User: The target is a winged helix-turn-helix transcriptional regulator from Nitratireductor sp.

Target sequence: MRVKPDTVAKNADSDIDGDENRDADHSLRGFLGYNIKRANLVVQAEIRATLEKSGFRTASFSALVLICDTPDMTQTQLAGALSIERSGVVLIVDDLENRDLITRNKVEGDRRTYALRATLAGMRMRDKVFAQVQAAENRLRQGLSDEEIRIAARVMNHIEMMGNKAAGGEG

Starting binder: SEQLKYDISRFLFQHKVNIQYYEYYLKKFREAVEAGDKENAIKYLKLAKDRYEYIIEKYEEMIEKIRAD

A model of the two together, with the target as the first chain:
């Protein structure tokens, strides 16, 4: 790992070739957390680009998935599940309804609350977008073995569980 | 495989949700018939039929996933 000769004169033996600018963050690459961050930036950009092709942002697609999976979810429950303000949820629900992906249904006995249900078109749109996200992930993992992917998933899950255990407090 | 276990779990969950939609549409169909509302009776029976066809599609997809694993 050491590096570089010095090349300050930047010469042929300077193996820190420039294009190699990928080495500009060399000292940070020794931290697992930094590598996770860099990989996640690429994954999230790809997911956002994929969602945008079907007219979604992360929050609006998450809303569609939640409504598909939880019939009769209210807007208040949806706002809580998405951790966003009610005004943002209203806009998302209006958009999904205008696209015929969901319907609003009155809750019997409560004129102020609407239950949200996915239409069949909403279910099919979720299916389509899930497939597109999977395809994007498959492109990013080209060249990796199934074993490498399983190990990576186990590693990420372990880190998350250790972090949640510390944050969960021992009560 | 782990992917197949996940796919099966998701299939079973989706099936439960789709049955809820199907039964809801049949309930609305019966209510429309009792009310003499021909347009809504046709509407809800068609929605139930479309959901049933979707359920069948998911069975076929799961069968193919099992075969491909």
């Amino acid at each position: 790992m050491r590096v570089k000769p010095d090349t300050v004169a930047k010469n042929a033996d300077s193996d820190i070739d420039g294009d190699e600018n990928r080495d500009a963050d060399h000292s940070l690459r020794g931290f697992l957390g930094y590598n996770i961050k860099r990989a996640n930036l690429v994954v999230q950009a790809e997911i956002r680009a994929t969602l945008e092709k079907s007219g979604f942002r992360t929050a609006s697609f998450s809303a569609l998935v939640l409504i598909c999976d939880t019939p009769d979810m209210t807007q208040t429950q949806l706002a809580g599940a998405l951790s966003i303000e009610r005004s943002g949820v209203v806009l998302i629900v209006d958009d999904l309804e205008n696209r015929d992906l969901i319907t609003r249904n009155k809750v019997e006995g409560d004129r102020r609350t609407y239950a949200l249900r996915a239409t069949l078109a909403g279910m099919r749109m979720r299916d389509k977008v899930f497939a597109q996200v999977q395809a994007a992930e498959n492109r990013l993992r080209q060249g990796l073995s199934d074993e490498e992917i399983r190990i990576a998933a186990r590693v990420m899950n372990h880190i998350e569980m250790m972090g949640n255990k510390a944050a969960g407090g021992e009560g | 495989s782990e992917q197949l276990k996940y796919d099966i779990s998701r299939f079973l969950f989706q099936h439960k949700v789709n049955i809820q939609y199907y039964e809801y549409y049949l309930k609305k169909f019966r209510e429309a018939v009792e009310a003499g509302d021909k347009e809504n009776a046709i509407k809800y029976l068609k929605l139930a039929k479309d959901r049933y066809e979707y359920i069948i599609e998911k069975y076929e997809e799961m069968i193919e996933k099992i075969r491909a694993d």

Every structure and every verdict on binding here is a prediction, with nothing measured. What does Y54F do to the binder?

Expert: Y54F leaves predicted binding about the same, so the starting design remains the current lead. Tyr54, on the binder's second helix, rests against target Leu120, Met123 and Arg124 and hydrogen-bonds to Asp127. Phenylalanine loses that bond but keeps the packing, which suggests the hydroxyl is dispensable.

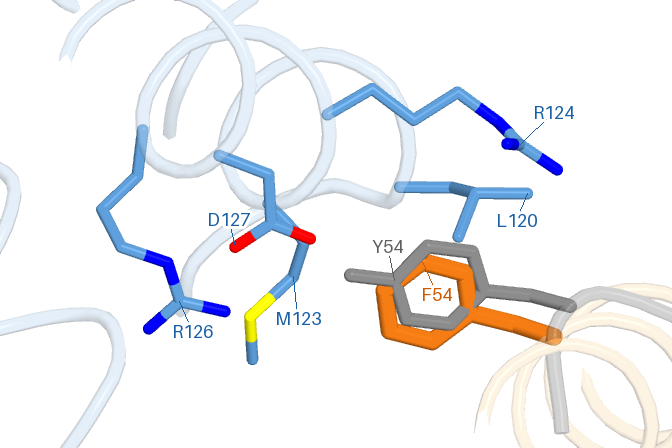
Y54F, with the old side chain gray, the new one orange, and target Leu120, Met123, Arg124, Arg126 and Asp127 blue. Dashes in these pictures mark polar contacts in a single prediction; some don't hold up in repeat predictions, and the text doesn't count them.

User: What about F13H, on the first helix?

Expert: F13H makes little difference in silico and is not kept. Histidine preserves the contact of binder Phe13 with target Asp69 and adds a hydrogen bond to its backbone, while binder Tyr21 stops packing against target Ala118. These changes may offset each other.

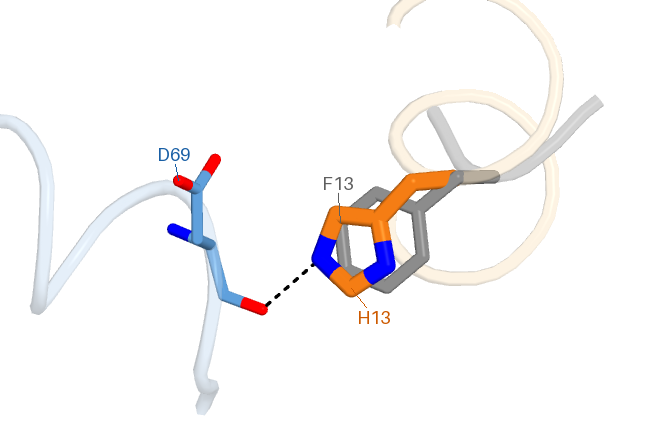
F13H beside target Asp69.

User: How does R10L fare?

Expert: R10L brings a predicted gain and becomes the current lead. Arg10, on the binder's first helix, touches target Phe130 but sits near the positive Arg126. Leucine makes no lasting contact, and binder Tyr54 gains a hydrogen bond to Arg126. Relief of charge repulsion is a plausible cause.

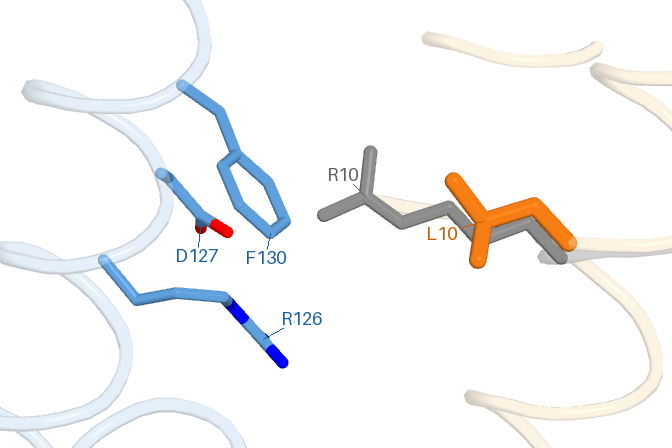
R10L with target Arg126, Asp127 and Phe130.

User: And V17I?

Expert: The V17I design underperforms in silico and is dropped. Both side chains reach from the first helix to target Asp69 and Pro71, so the contacts leave the loss unexplained. The extra methyl group may simply fit less well.

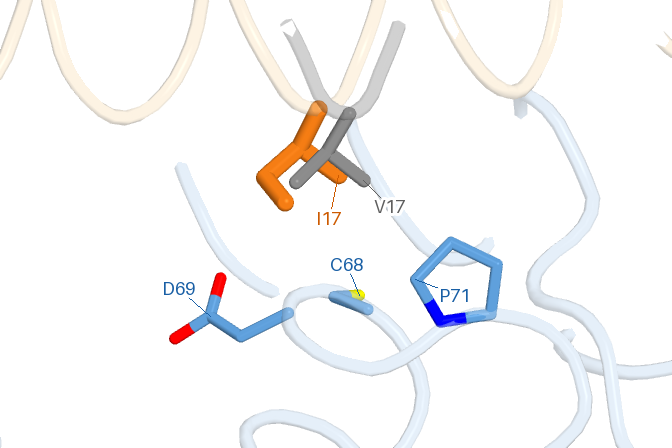
V17I with target Cys68, Asp69 and Pro71.

User: What happens with F13K, Q14E and D50F together?

Expert: These edits cause a large predicted loss and are discarded. In the current lead, binder Phe13 lies against target Asp69, while binder Gln14 and Asp50 only graze target Arg126 and Leu120, respectively. The new design cannot be placed reliably on the target, and no single edit can be blamed.

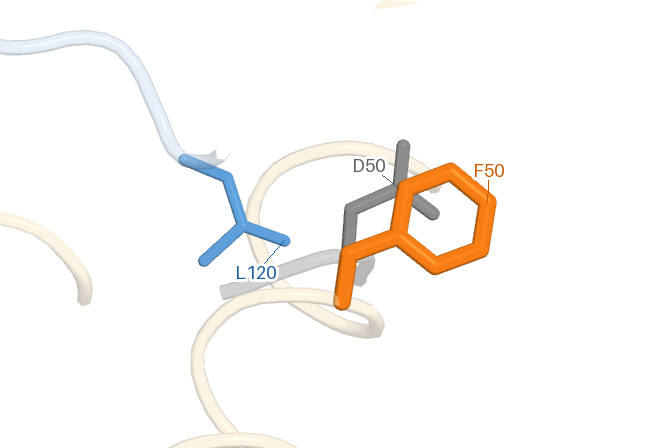
D50F near target Leu120.

User: How about Y21D, Y24V and Y54E?

Expert: That design is far less likely to bind, by the model, so the current lead stands. Binder Tyr21 nestles among target Pro71, Arg117, Ala118 and Met123, hydrogen-bonding to the backbone of Ile67 and Ala118. Binder Tyr24 leans on target Arg117, and binder Tyr54 covers the target helix around Met123. With all three replaced, no dependable binding arrangement emerges, probably because small or acidic side chains cannot supply the rings' broad surfaces.

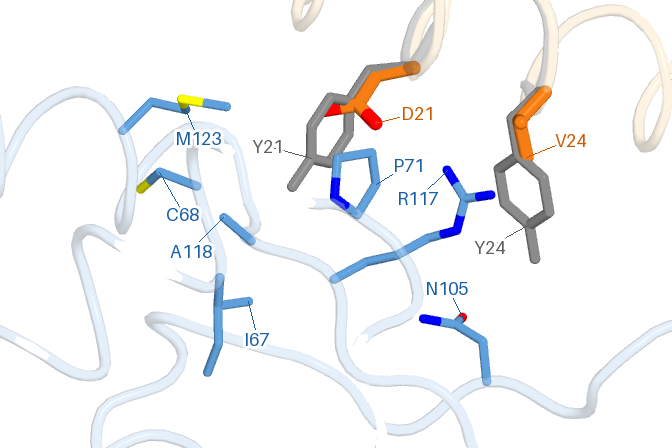
Y21D and Y24V laid onto the earlier design's pose, with target residues including Ile67, Pro71, Arg117 and Ala118.

User: What do Y21L, Y24F and K58G give?

Expert: The trio underperforms badly in silico and is rejected, with its placement on the target uncertain. Leucine cannot make the hydroxyl bonds of binder Tyr21, although phenylalanine retains a ring at position 24. Glycine removes the salt bridge from binder Lys58 to target Asp127 and may loosen the second helix. Their separate costs are unknown.

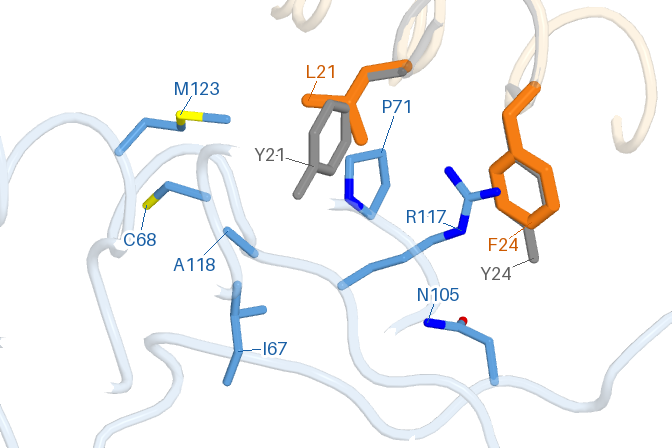
Y21L and Y24F overlaid on the earlier design's pose, with target residues including Pro71, Arg117, Ala118 and Met123.

User: And K27A?

Expert: K27A is essentially neutral in the model and is not adopted. Neither lysine nor alanine at this first-helix position holds a contact with the target, which fits the outcome.

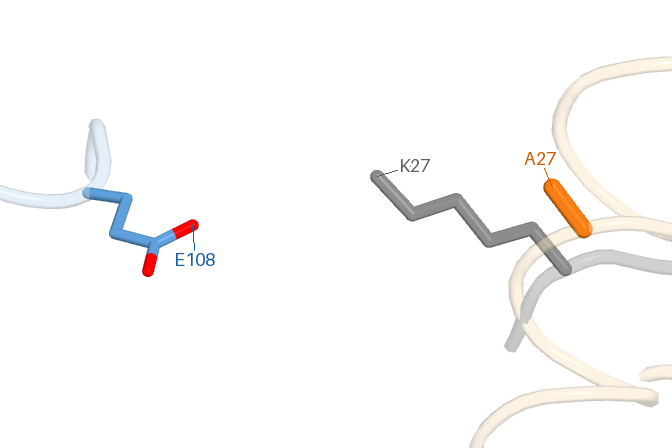
K27A with target Glu108.

User: What does E2K do?

Expert: E2K gives a predicted loss, so the binder keeps Glu2. Neither residue engages the target consistently, leaving no explanation in the contacts. Reversing the charge could disfavor the start of the helix or alter longer-range electrostatics.

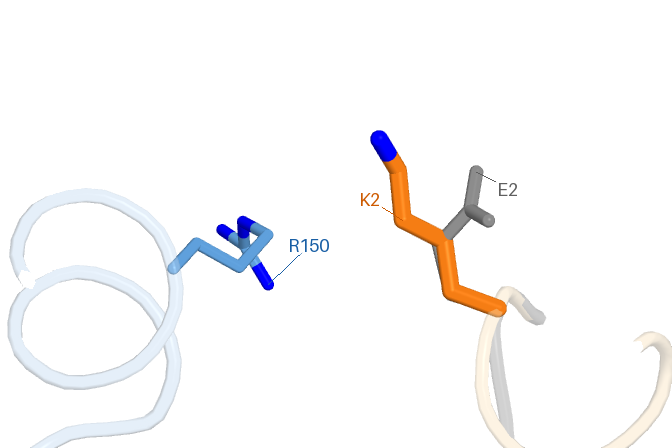
E2K with target Arg150.

User: How do L10Y, F13K and Q20N fare?

Expert: With these edits the modelled interface improves, and this design becomes the current lead. Along the binder's first helix, Tyr10 reaches target Phe130, Lys13 gives up the contact with target Asp69, and Asn20, like the glutamine before it, only brushes target Pro71 and Arg117.

Binder Gln14 now hydrogen-bonds to target Asp69 and Arg126. Meanwhile, binder Arg51 loses its packing against target Met123, and binder Tyr54 its bond to Arg126. The new contacts may outweigh the lost ones, but the credit belongs to the combination. F13K also appears in an earlier losing design, so that loss evidently does not rule out lysine here.

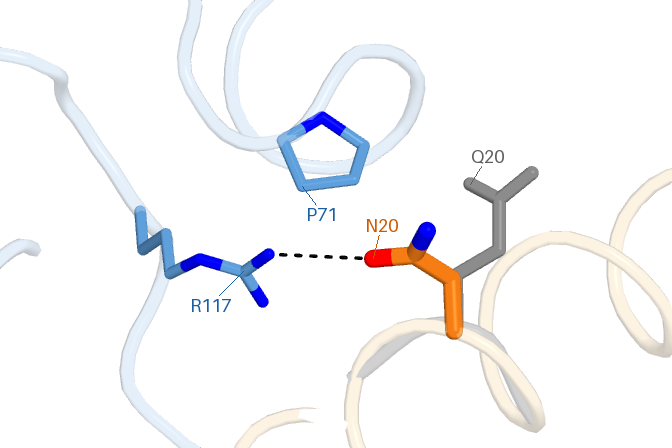
Q20N beside target Pro71 and Arg117.

User: What about V17E, R51Y and Y54F?

Expert: The predicted loss is large, and none of the three is kept. The model finds no trustworthy fit to the target. Binder Val17 touches target Asp69, so glutamate there could be repelled, and tyrosine could crowd the spot where binder Arg51 skims target residues 118 to 120 and Met123. Y54F alone is neutral in the starting design, which casts more suspicion on the other two.

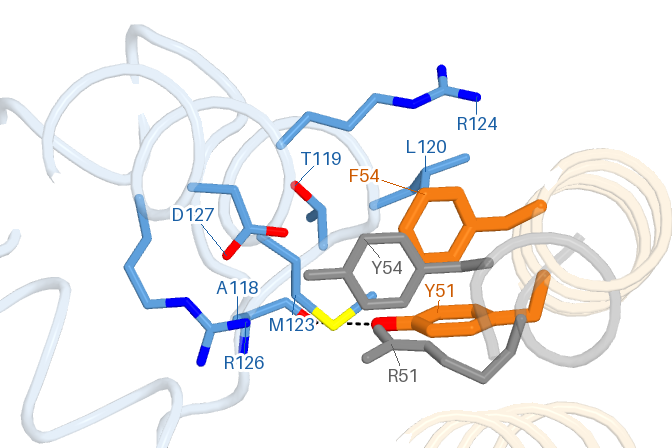
Y54F and R51Y with target residues including Ala118, Leu120, Met123 and Asp127.

User: And N18V?

Expert: N18V makes the design less likely to bind, by the model, and is set aside. Valine, on the first helix, packs against target Met123, which asparagine hardly reaches, and binder Asp50 and Arg51 also gain contacts. However, binder Tyr21 loses a hydrogen bond to the backbone of target Cys68. Disturbing that tyrosine may cost more than the added packing returns.

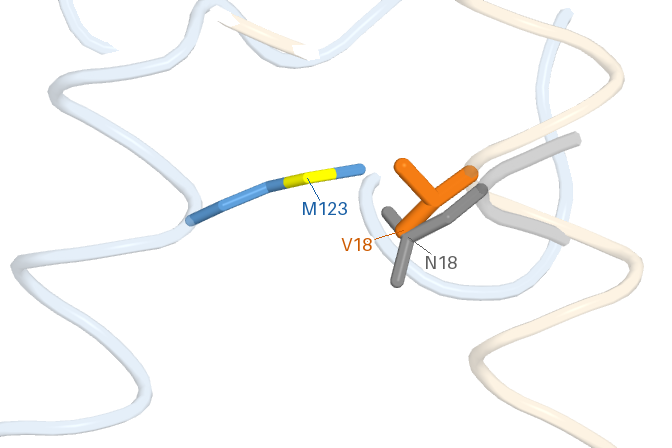
N18V beside target Met123.

User: What comes of E57Y?

Expert: With E57Y the modelled interface deteriorates sharply, so the current lead is unchanged. Glu57, on the binder's second helix, forms a salt bridge with target Arg124, whereas tyrosine finds no stable partner. Binder Tyr21 also loses its bond to target Cys68 and its packing against Ala118. Gains at binder Tyr10, Val17 and Tyr54 apparently cannot compensate.

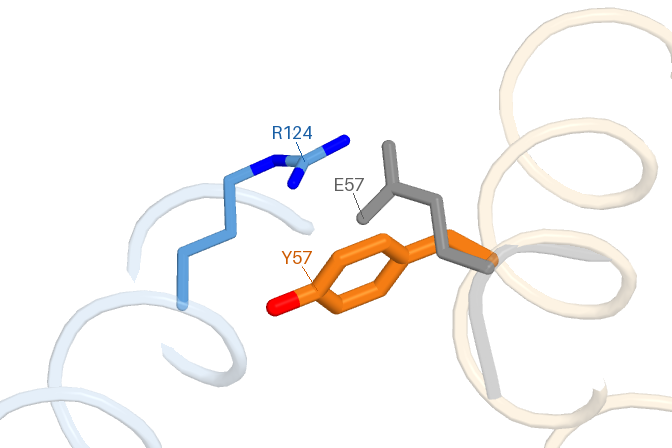
E57Y beside target Arg124.

User: How does Y24R do?

Expert: Y24R underperforms by a wide margin in silico and is dropped. Binder Tyr24 lies against target Arg117. Arginine instead forms a salt bridge with target Asp72, but brings its positive charge close to Arg117, and binder Tyr21 suffers the same losses as with E57Y. Repulsion and lost packing probably outweigh the new bridge.

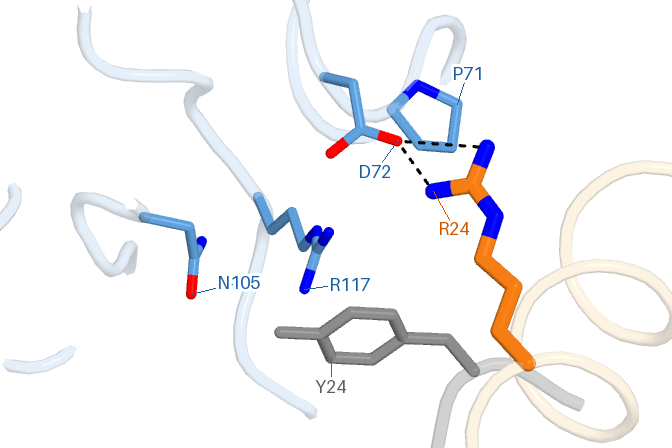
Y24R with target Pro71, Asp72, Asn105 and Arg117.

User: What about Y54K?

Expert: Y54K produces a large predicted loss, so the binder retains Tyr54. The lysine design has no reliable docked position. Since phenylalanine is tolerated in the starting design, the likely need is a ring against target Leu120, Met123 and Arg124. Lysine lacks one and would add positive charge near the target's arginines.

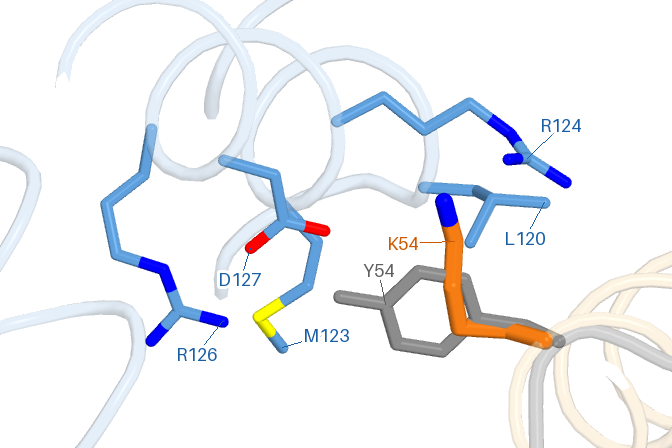
Y54K laid onto the earlier design's pose, with target Leu120, Met123, Arg124, Arg126 and Asp127.

User: And R51M?

Expert: The R51M design outperforms the current lead in silico and takes its place. Where arginine only skims the target, methionine settles against target Met123, plausibly because a flexible, nonpolar side chain suits that surface. Binder Val17 and Asn20 also gain packing against target Pro71, and binder Tyr54 regains its hydrogen bond to target Arg126.

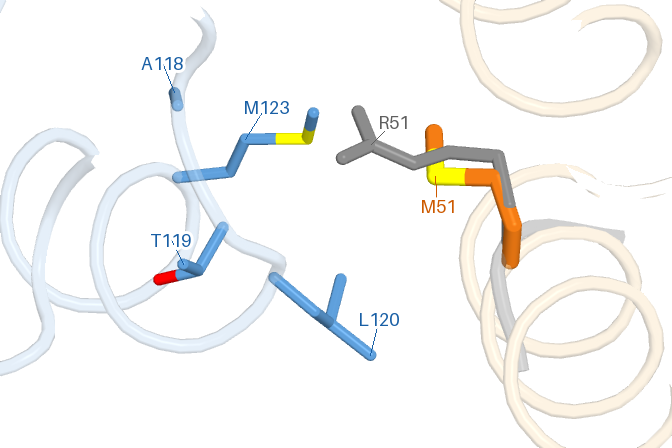
R51M with target Ala118, Thr119, Leu120 and Met123.

User: What happens with Y25W, D50F and E57R?

Expert: The modelled interface deteriorates greatly, and these edits are discarded. Binder Tyr25 grazes target Ala118 and Thr119, while tryptophan holds no contact, and position 50 stays at the fringe of target Leu120. Binder Arg57 replaces the salt bridge to target Arg124 with a like charge, and binder Tyr54 stops packing against that arginine. Given E57Y, the charge reversal is the main suspect, though it is not isolated here.

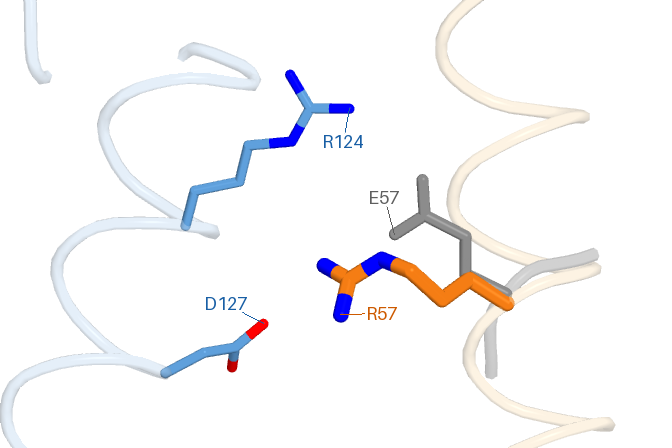
E57R with target Arg124 and Asp127.

User: Which design is best overall, and what does this target want from a binder?

Expert: The best design carries R10Y, F13K, Q20N and R51M relative to the start. It is far more likely to bind than the starting design, by the model, and its interface is predicted with confidence.

Its sequence is: SEQLKYDISYFLKQHKVNINYYEYYLKKFREAVEAGDKENAIKYLKLAKDMYEYIIEKYEEMIEKIRAD

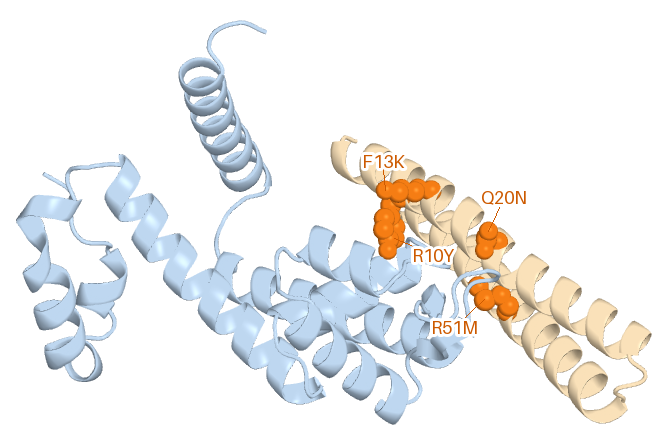
The final complex, with the target pale blue, the binder pale orange and the side chains that differ from the start as orange spheres.

The predictions favor an aromatic core at binder positions 21, 24 and 54. Tyr21 packs among target Pro71, Arg117, Ala118 and Met123 and bonds to the backbone of Ile67, Cys68 and Ala118, though it is never edited alone. Binder Tyr24 covers target Arg117, and position 54 appears to need its ring more than its hydroxyl. Beside this core, the model prefers valine to isoleucine at 17, asparagine to valine at 18, and methionine to arginine at 51.

Around the core, the predictions favor matching polar groups. Binder Glu57 pairs with target Arg124, and binder Lys58 with target Asp127. Binder Gln14 hydrogen-bonds to target Asp69 and Arg126, and binder Asn20 to target Arg117. Of these four, only Glu57 has the support of a single-edit comparison.

The predictions disfavor removing the core rings, adding contacts at the expense of Tyr21, and placing positive charge beside the target's arginines, as at binder positions 10, 24, 54 and probably 57.